# Editing a nanobody against a Bacteroidota DUF1987 protein

The target is a DUF1987 domain-containing protein from Bacteroidota, and the sequence shown may be one domain of it.

Target sequence: MENYSLEASPKTPEIKFDLKQGSLQIKGWSVPENALEFYIPLMDALDKYADIAKPTTKVNIELEYFNTSTSKSIMGVLKKLERIHNGGSEVTVNWHYDKDDEDMLQAMEDYKQVVNIPIQGIVIPDKN

The binder is a nanobody of 120 residues, with this starting sequence: QVKLQQSGGGLVQPGGSLRLSCAASESFRGILAMGWYRQAPGNQRELVATITARGTIFYADSVKGRFTISRDNAKNTVYLQMNNLEPGDTAVYYCNLIRKIGRFDYSEYWGQGTQVTVSS

Predicted structure:
């Protein structure tokens, strides 16, 4: 059982998927030129994880900024997590957003309307 | 219009140091990132270092360990400390600021550029 990890770049997020622990972190900027191609390996890892899903699955979405094509890819990730949740793993999604980032908050609210897994907003406090 | 005022730069010998500064003319909300790019004659403009609003830092491989980017959020100012300079660092250095203007949209702003010359 192999974990999936990718280091962040200026245009693409860090991804750390620990299939043994049932944890997924997506952090940083997501403005890839080809979001579908970028996210395929994560989609494949989620499909493999679904067969061996842990009793709990913790997901942290810490995207600072993302483009429209990423928003479609995130929907795909959440749909696969929904299947995992419906299959018996207790999936929780922590959605991190900056205090004044109304767009990131609204994106979370939009996703909450179309998937049946718990998504919690976590406000990132101002550093100053 | 946001204006970016650059300072620093100049002529330095190999192994020397310089510090570049870039200040936004006014404070504004929605800063997504600030950073430094450079362009040598005959080359494309390339990323040197960037720092996001949340403080995530990226460096070009060619400058890692020699350059340090930092940001003063209260002053909307980004700095580039350049140590152990090499002739290959010779370029015009540009400050860059990225500001959100919509849910999935942003604007880029560029400083006037400053020349850094590393020669023996």
């Amino acid at each position: 059982m192999e974990n999936y990890s990718l280091e962040a770049s200026p245009k693409t997020p860090e991804i750390k998927f620990d299939l043994k622990q049932g944890s997924l972190q997506i952090k940083g900027w997501s403005v890839p030129e080809n979001a579908l191609e970028f996210y395929i390996p994560l989609m494949d890892a989620l499909d493999k994880y679904a067969d061996i899903a842990k009793p709990t699955t913790k997901v942290n979405i810490e995207l600072e900024y993302f483009n429209t094509s990423t928003s479609k890819s995130i929907m795909g990730v959440l749909k696969k997590l929904e299947r995992i949740h419906n299959g018996g793993s207790e999936v929780t999604v922590n959605w991190h957003y900056d205090k004044d980032d109304e767009d990131m908050l609204q994106a979370m609210e939009d996703y909450k309307q179309v998937v049946n897994i718990p998504i919690q907003g976590i406000v990132i406090p101002d550093k100053n | 219009q946001v204006k970016l005022q650059q300072s620093g730069g100049g002529l330095v010998q190999p192994g020397g140091s310089l510090r570049l500064s870039c200040a936004a003319s006014e404070s504004f909300r929605g800063i997504l990132a600030m950073g430094w790019y450079r362009q040598a004659p005959g080359n494309q403009r390339e990323l040197v270092a960037t720092i996001t609003a949340r403080g995530t830092i990226f460096y070009a491989d060619s400058v890692k360990g020699r350059f340090t980017i930092s940001r003063d959020n209260a002053k909307n100012t980004v700095y580039l400390q350049m140590n152990n300079l090499e002739p290959g660092d010779t370029a015009v250095y540009y400050c860059n600021l990225i500001r959100k203007i919509g849910r999935f949209d942003y604007s880029e702003y560029w400083g006037q550029g400053t020349q850094v010359t590393v020669s023996s």

Numbering runs sequentially along each chain. The target site is built around loops that carry A8 to P10, W29 and E64 to N67. Beside them lies an acidic stretch running from D98 on a strand, through D100 and D101, to D103 and D110 on a helix.

The nanobody meets this surface mainly with its three binding loops, CDR1, CDR2 and CDR3. All structures here are generated by a model, and all binding effects are predicted from them rather than measured. Each mutant is made from, and compared with, the best design so far, called the baseline.

## A53W

Predicted binding after A53W is about the same. In CDR2, A53 hydrogen-bonds to target E64 through its backbone. Tryptophan loses that bond and only grazes target E64, D98 and K127, so its large ring appears to find little to rest on. Alanine stays.

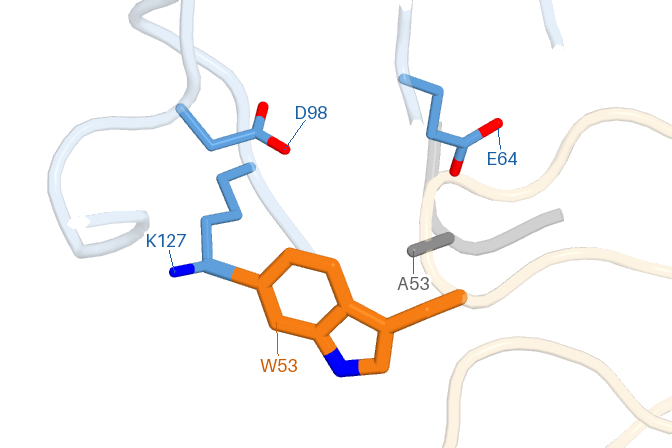
A53W beside target E64, D98 and K127, with the old side chain gray, the new one orange and target residues blue. Dashes in these pictures mark polar contacts in a single prediction; only those that persist from model to model count as bonds in the text.

## A33I

A33I gives a far worse binder in the prediction. This CDR1 alanine lies against target W29, and with isoleucine the complex cannot be modelled reliably. A likely reason is that the space beside the tryptophan fits a methyl group but not a branched side chain. The edit is dropped.

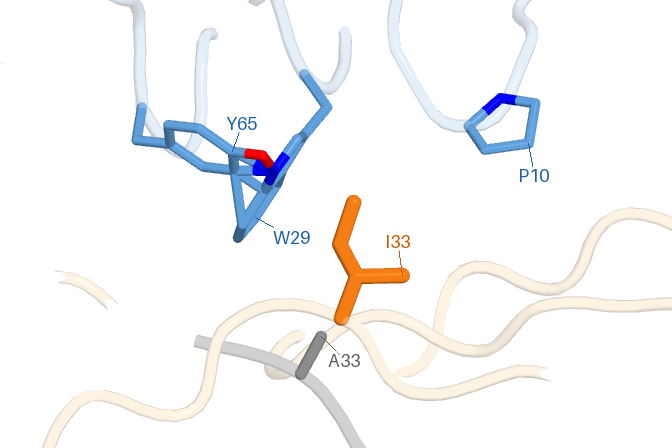
A33I with target P10, W29 and Y65.

## F58W

Predicted affinity after F58W stands about level with the baseline. F58 in CDR2 covers target A8, S9 and P10. Tryptophan keeps only the proline contact, while binder F104 gains one with target S71. These changes may offset each other, and phenylalanine stays.

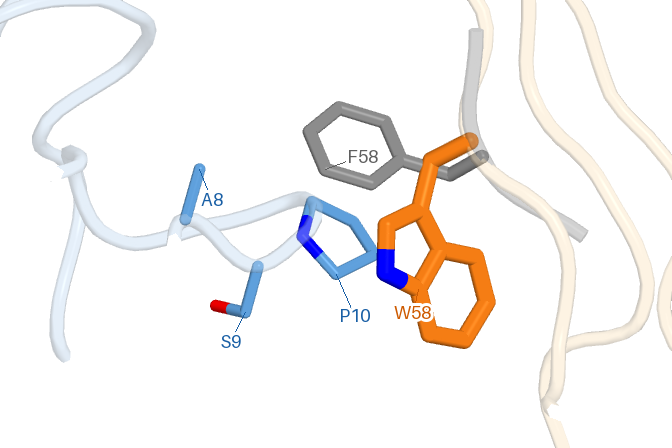
F58W at the target loop of A8, S9 and P10.

## R54A

With R54A, the nanobody is expected to grip the target worse. This CDR2 arginine hydrogen-bonds to the backbone of target E62 and L63, lies against E64 and I124, and forms a salt bridge with D98. Its own backbone also bonds to E64. The alanine mutant has no dependable modelled arrangement, plausibly because a methyl group cannot replace such far-reaching contacts. Arginine is retained.

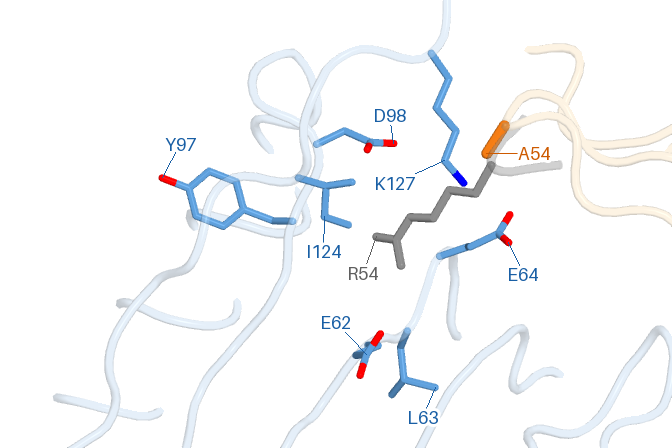
R54A amid target E62, L63, E64, D98 and I124.

## F58I

Computed binding after F58I is weaker. Isoleucine touches target A8, S9 and P10 just as phenylalanine does, so the contacts alone do not explain the loss. Since tryptophan is tolerated, an aromatic face may suit the proline ring better than a branched chain does. The baseline is unchanged.

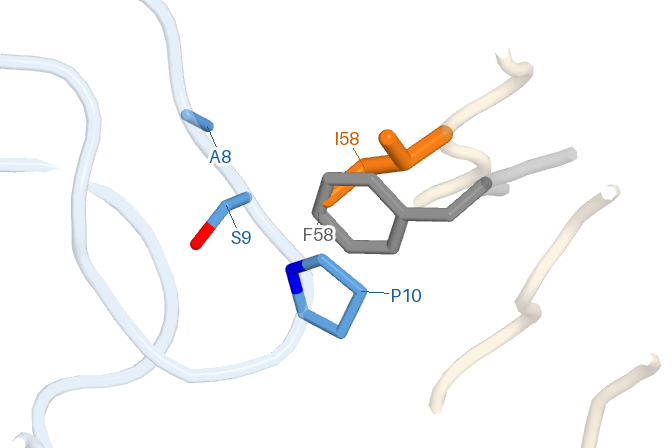
F58I beside target A8, S9 and P10.

## T52I

T52I makes a far worse predicted binder. T52 in CDR2 rests against target W29 and hydrogen-bonds to E64, whereas the mutant cannot be placed on the target with confidence. Isoleucine removes the hydroxyl and adds bulk to an already branched side chain, and either could be responsible. The edit is discarded.

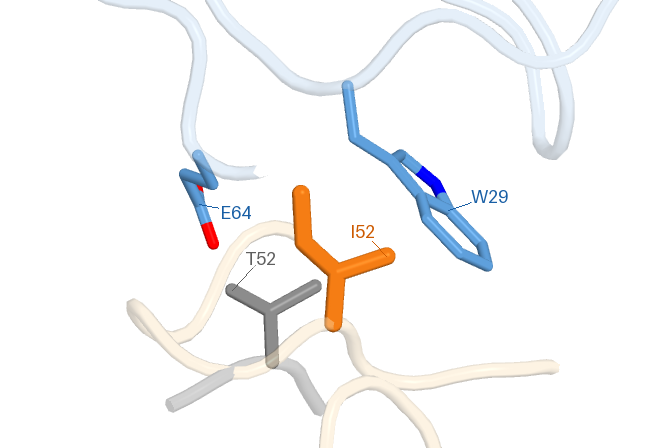
T52I with target W29 and E64.

## R54Y

Modelled affinity after R54Y is roughly that of the baseline. Tyrosine gives up the salt bridge and the bonds to target E62 and L63. However, it keeps the backbone bond to E64, lies against E64, D98 and I124, and hydrogen-bonds to the backbone of D98. Positive charge thus seems dispensable when other contacts replace it. With no clear gain, arginine stays.

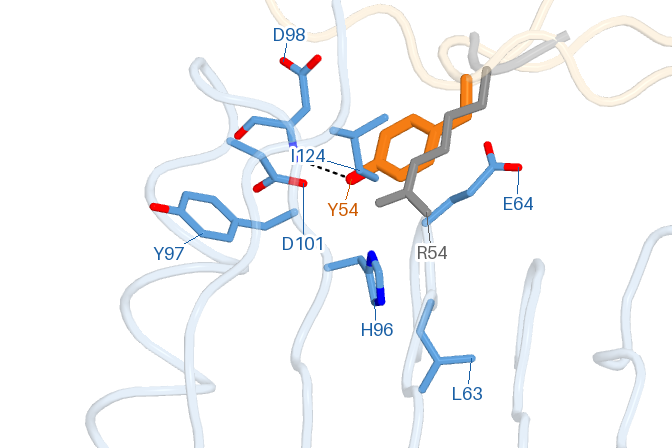
R54Y among target residues including E64, D98 and I124.

## R103K

With R103K, the predicted grip is about the same. Binder R103 in CDR3 touches target D103 and Q106, bonds to D103 through its backbone, and forms a salt bridge with D110. Lysine retains only the packing against D103. Its charge may still suit this acidic helix without a direct salt bridge. The baseline keeps arginine.

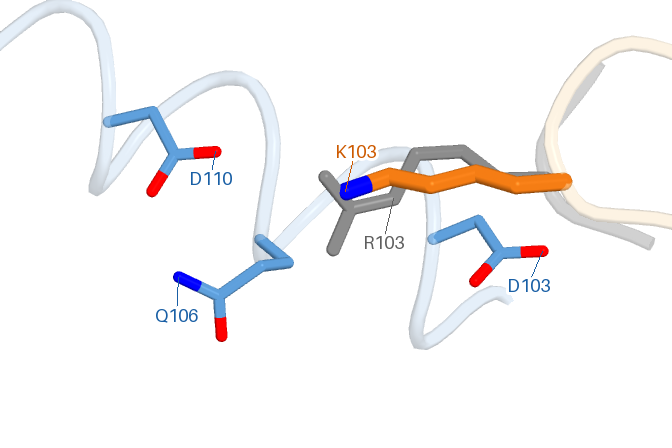
R103K by target D103, Q106 and D110.

## Y106F

Binding after Y106F is computed to be much the same. Both rings at this CDR3 position sit against target Y65, which suggests that the binder's hydroxyl adds little. Binder F104 also picks up target S71, without evident benefit. The edit is not carried forward.

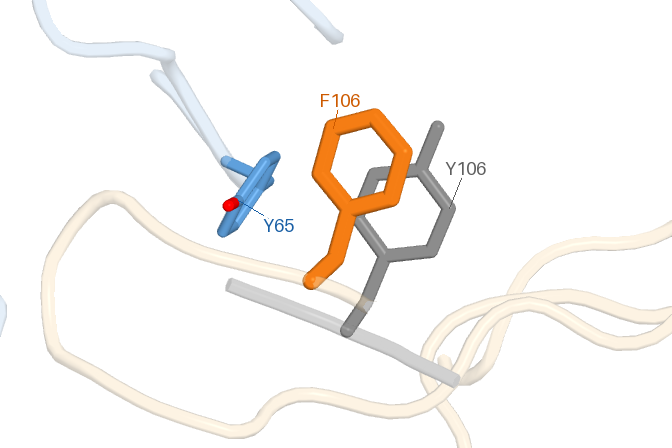
Y106F next to target Y65.

## R103Y

R103Y yields a worse binder in the model. Like lysine, tyrosine keeps only the packing against target D103, losing the backbone bond and the contacts with Q106 and D110. Because lysine is tolerated with the same contacts, loss of positive charge is a reasonable explanation, though ring shape could also matter. Arginine remains.

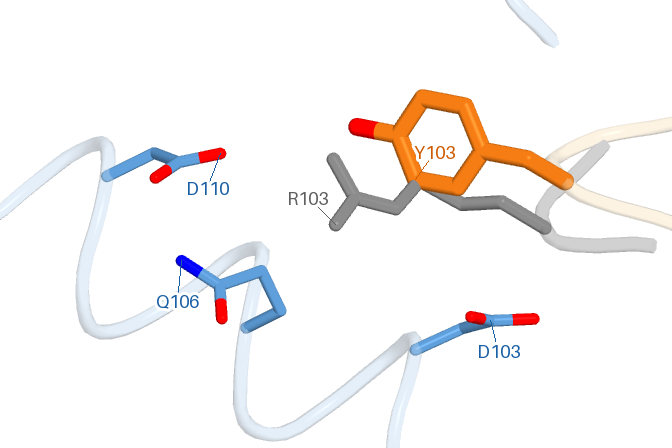
R103Y by target D103, Q106 and D110.

## R54H

Predicted affinity after R54H falls below the baseline. Histidine touches target E64 and D98, hydrogen-bonds to D98 and makes a backbone bond to K127. Gone are the salt bridge, the bonds to E62, L63 and E64, and the I124 contact. Arginine and tyrosine both reach I124 and keep the E64 bond, so histidine may simply be too short. It is set aside.

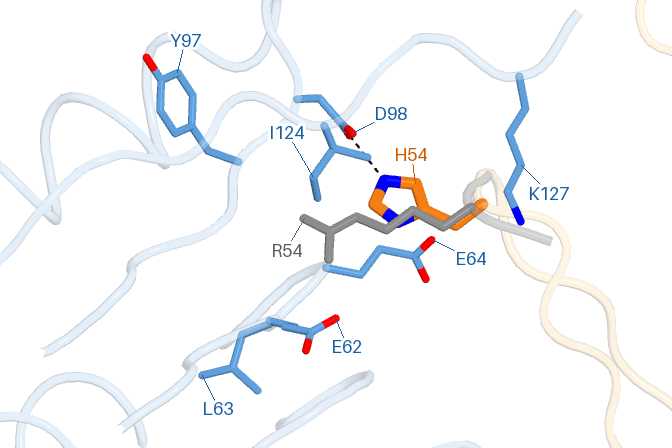
R54H among target residues including E64, D98, I124 and K127.

## L32K

With L32K, the nanobody is predicted to hold the target less well. L32 in CDR1 lies against both W29 and Y65 of the target. Lysine keeps W29 but exchanges Y65 for a salt bridge with D101. The new charge pair apparently does not repay the lost hydrophobic packing, and leucine stays.

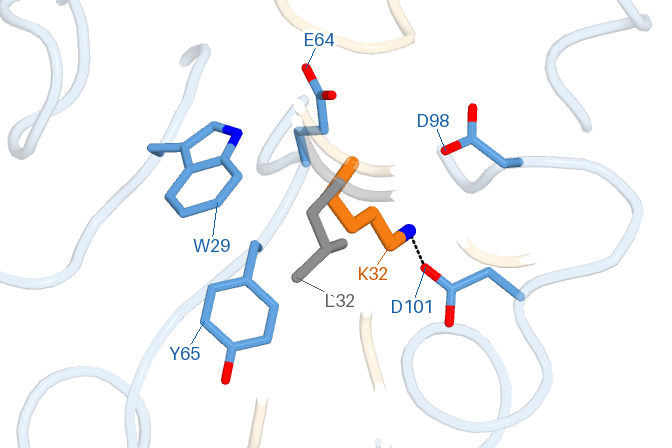
L32K with target W29, E64, Y65, D98 and D101.

## D105E

Predicted binding after D105E is stronger. Both residues at this CDR3 position make the same backbone hydrogen bond to target Y65, so the contacts leave the gain unexplained. The longer side chain might let the loop or its charge settle more comfortably. D105E enters the baseline.

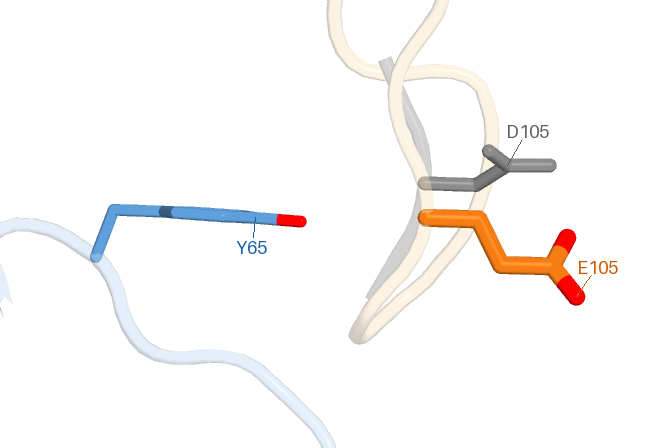
D105E next to target Y65.

## T52K

T52K produces a better predicted binder. Lysine loses threonine's bond to target E64 but stays against W29, and it reaches P10, both touching it and hydrogen-bonding to its backbone. Relative to the baseline, framework L47 also regains contact with target P10, and binder R54 with target I124.

The E64 bond is evidently replaceable. Isoleucine may have fared badly because it is branched and offers no substitute bond, whereas lysine is flexible and has a polar tip. The baseline now carries D105E and T52K.

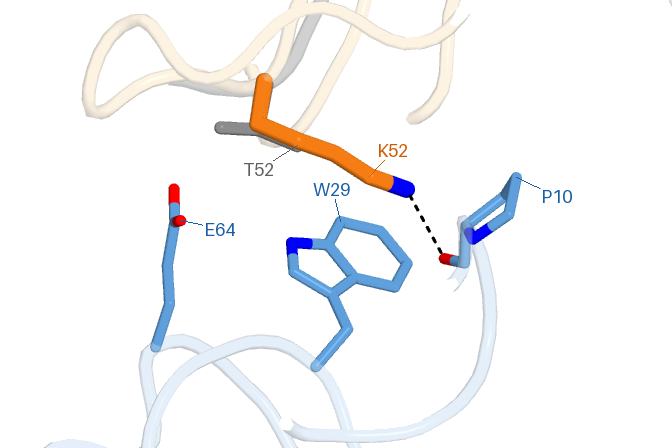
T52K with target P10, W29 and E64.

## Y106K

Computed affinity after Y106K rises above the baseline. Lysine lies against target Y65 as tyrosine did, and binder R54 recovers its hydrogen bond to the backbone of target L63. A ring is therefore not needed for this contact. Added positive charge may suit the acidic site, although no new salt bridge appears. Y106K joins the baseline.

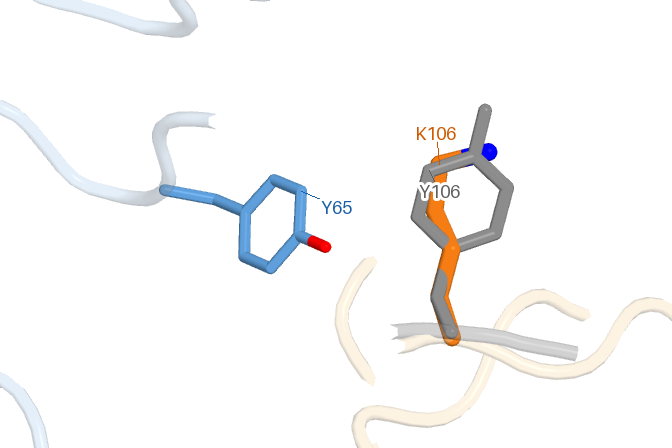
Y106K next to target Y65.

## K52T

With K52T, the modelled grip weakens. Restoring threonine keeps target W29 and brings back the E64 bond, but both this position and binder L47 lose contact with P10. The reversal shows that lysine is still favored after Y106K, probably for its link to the proline loop. K52 is kept.

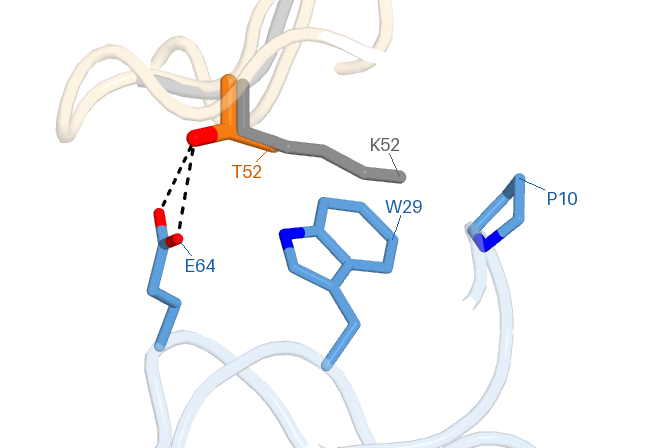
K52T with target P10, W29 and E64.

## L32F

Predicted binding after L32F is far weaker. Where leucine fits against target W29 and Y65, phenylalanine only brushes W29 and E64. Binder I31 gains a contact with E64, but binder E105 loses its backbone bond to Y65. The rigid ring seems to fit poorly and to disturb CDR3 as well. Leucine is retained.

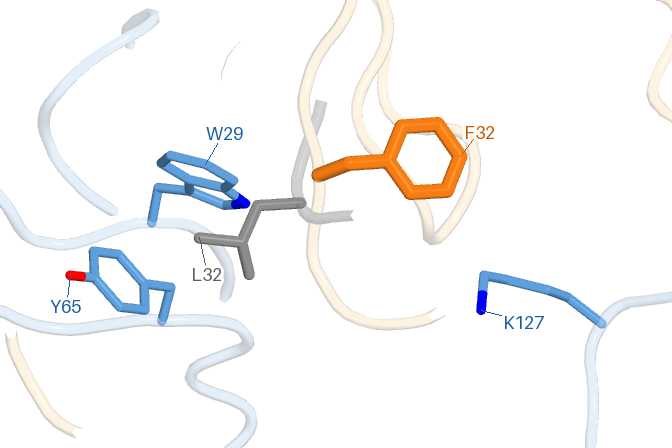
L32F with target W29, Y65 and K127.

## The final design

The best design carries T52K, D105E and Y106K, and is predicted to bind far better than the starting nanobody. Its interface is modelled with confidence. It also shows binder R29 in a salt bridge with target D100, binder R103 against target A107 and binder F104 against target S71, none of which can be assigned to a single retained edit.

Final sequence: QVKLQQSGGGLVQPGGSLRLSCAASESFRGILAMGWYRQAPGNQRELVATIKARGTIFYADSVKGRFTISRDNAKNTVYLQMNNLEPGDTAVYYCNLIRKIGRFEKSEYWGQGTQVTVSS

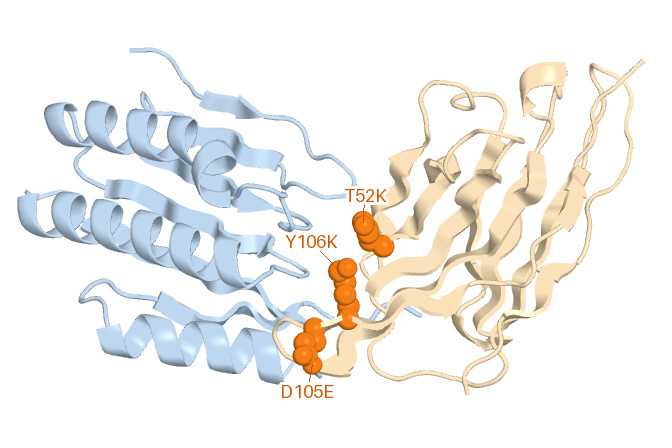
The final complex, with the target pale blue, the binder pale orange and the side chains changed by T52K, D105E and Y106K as orange spheres.

## What this target wants from a binder

Around target W29 and Y65, the predictions favor a close hydrophobic fit, with leucine at binder position 32 and alanine at 33. Toward target P10, they favor lysine at 52 and an aromatic ring at 58. Position 54 does best with a long side chain that can hydrogen-bond and reach target I124, either arginine or tyrosine.

In CDR3, the predictions favor a positive residue at 103 facing the acidic helix, glutamate over aspartate at 105, and lysine over tyrosine or phenylalanine at 106. Binder L47, I98, K100 and F104 also form part of the interface, but their preferences are untested.

The predictions weigh most heavily against added rigid or branched bulk near target W29, as in L32F, A33I and T52I. They also disfavor lysine at 32, alanine or histidine at 54, isoleucine at 58 and tyrosine at 103. Enlarging position 53 or 58 to tryptophan brings no expected gain.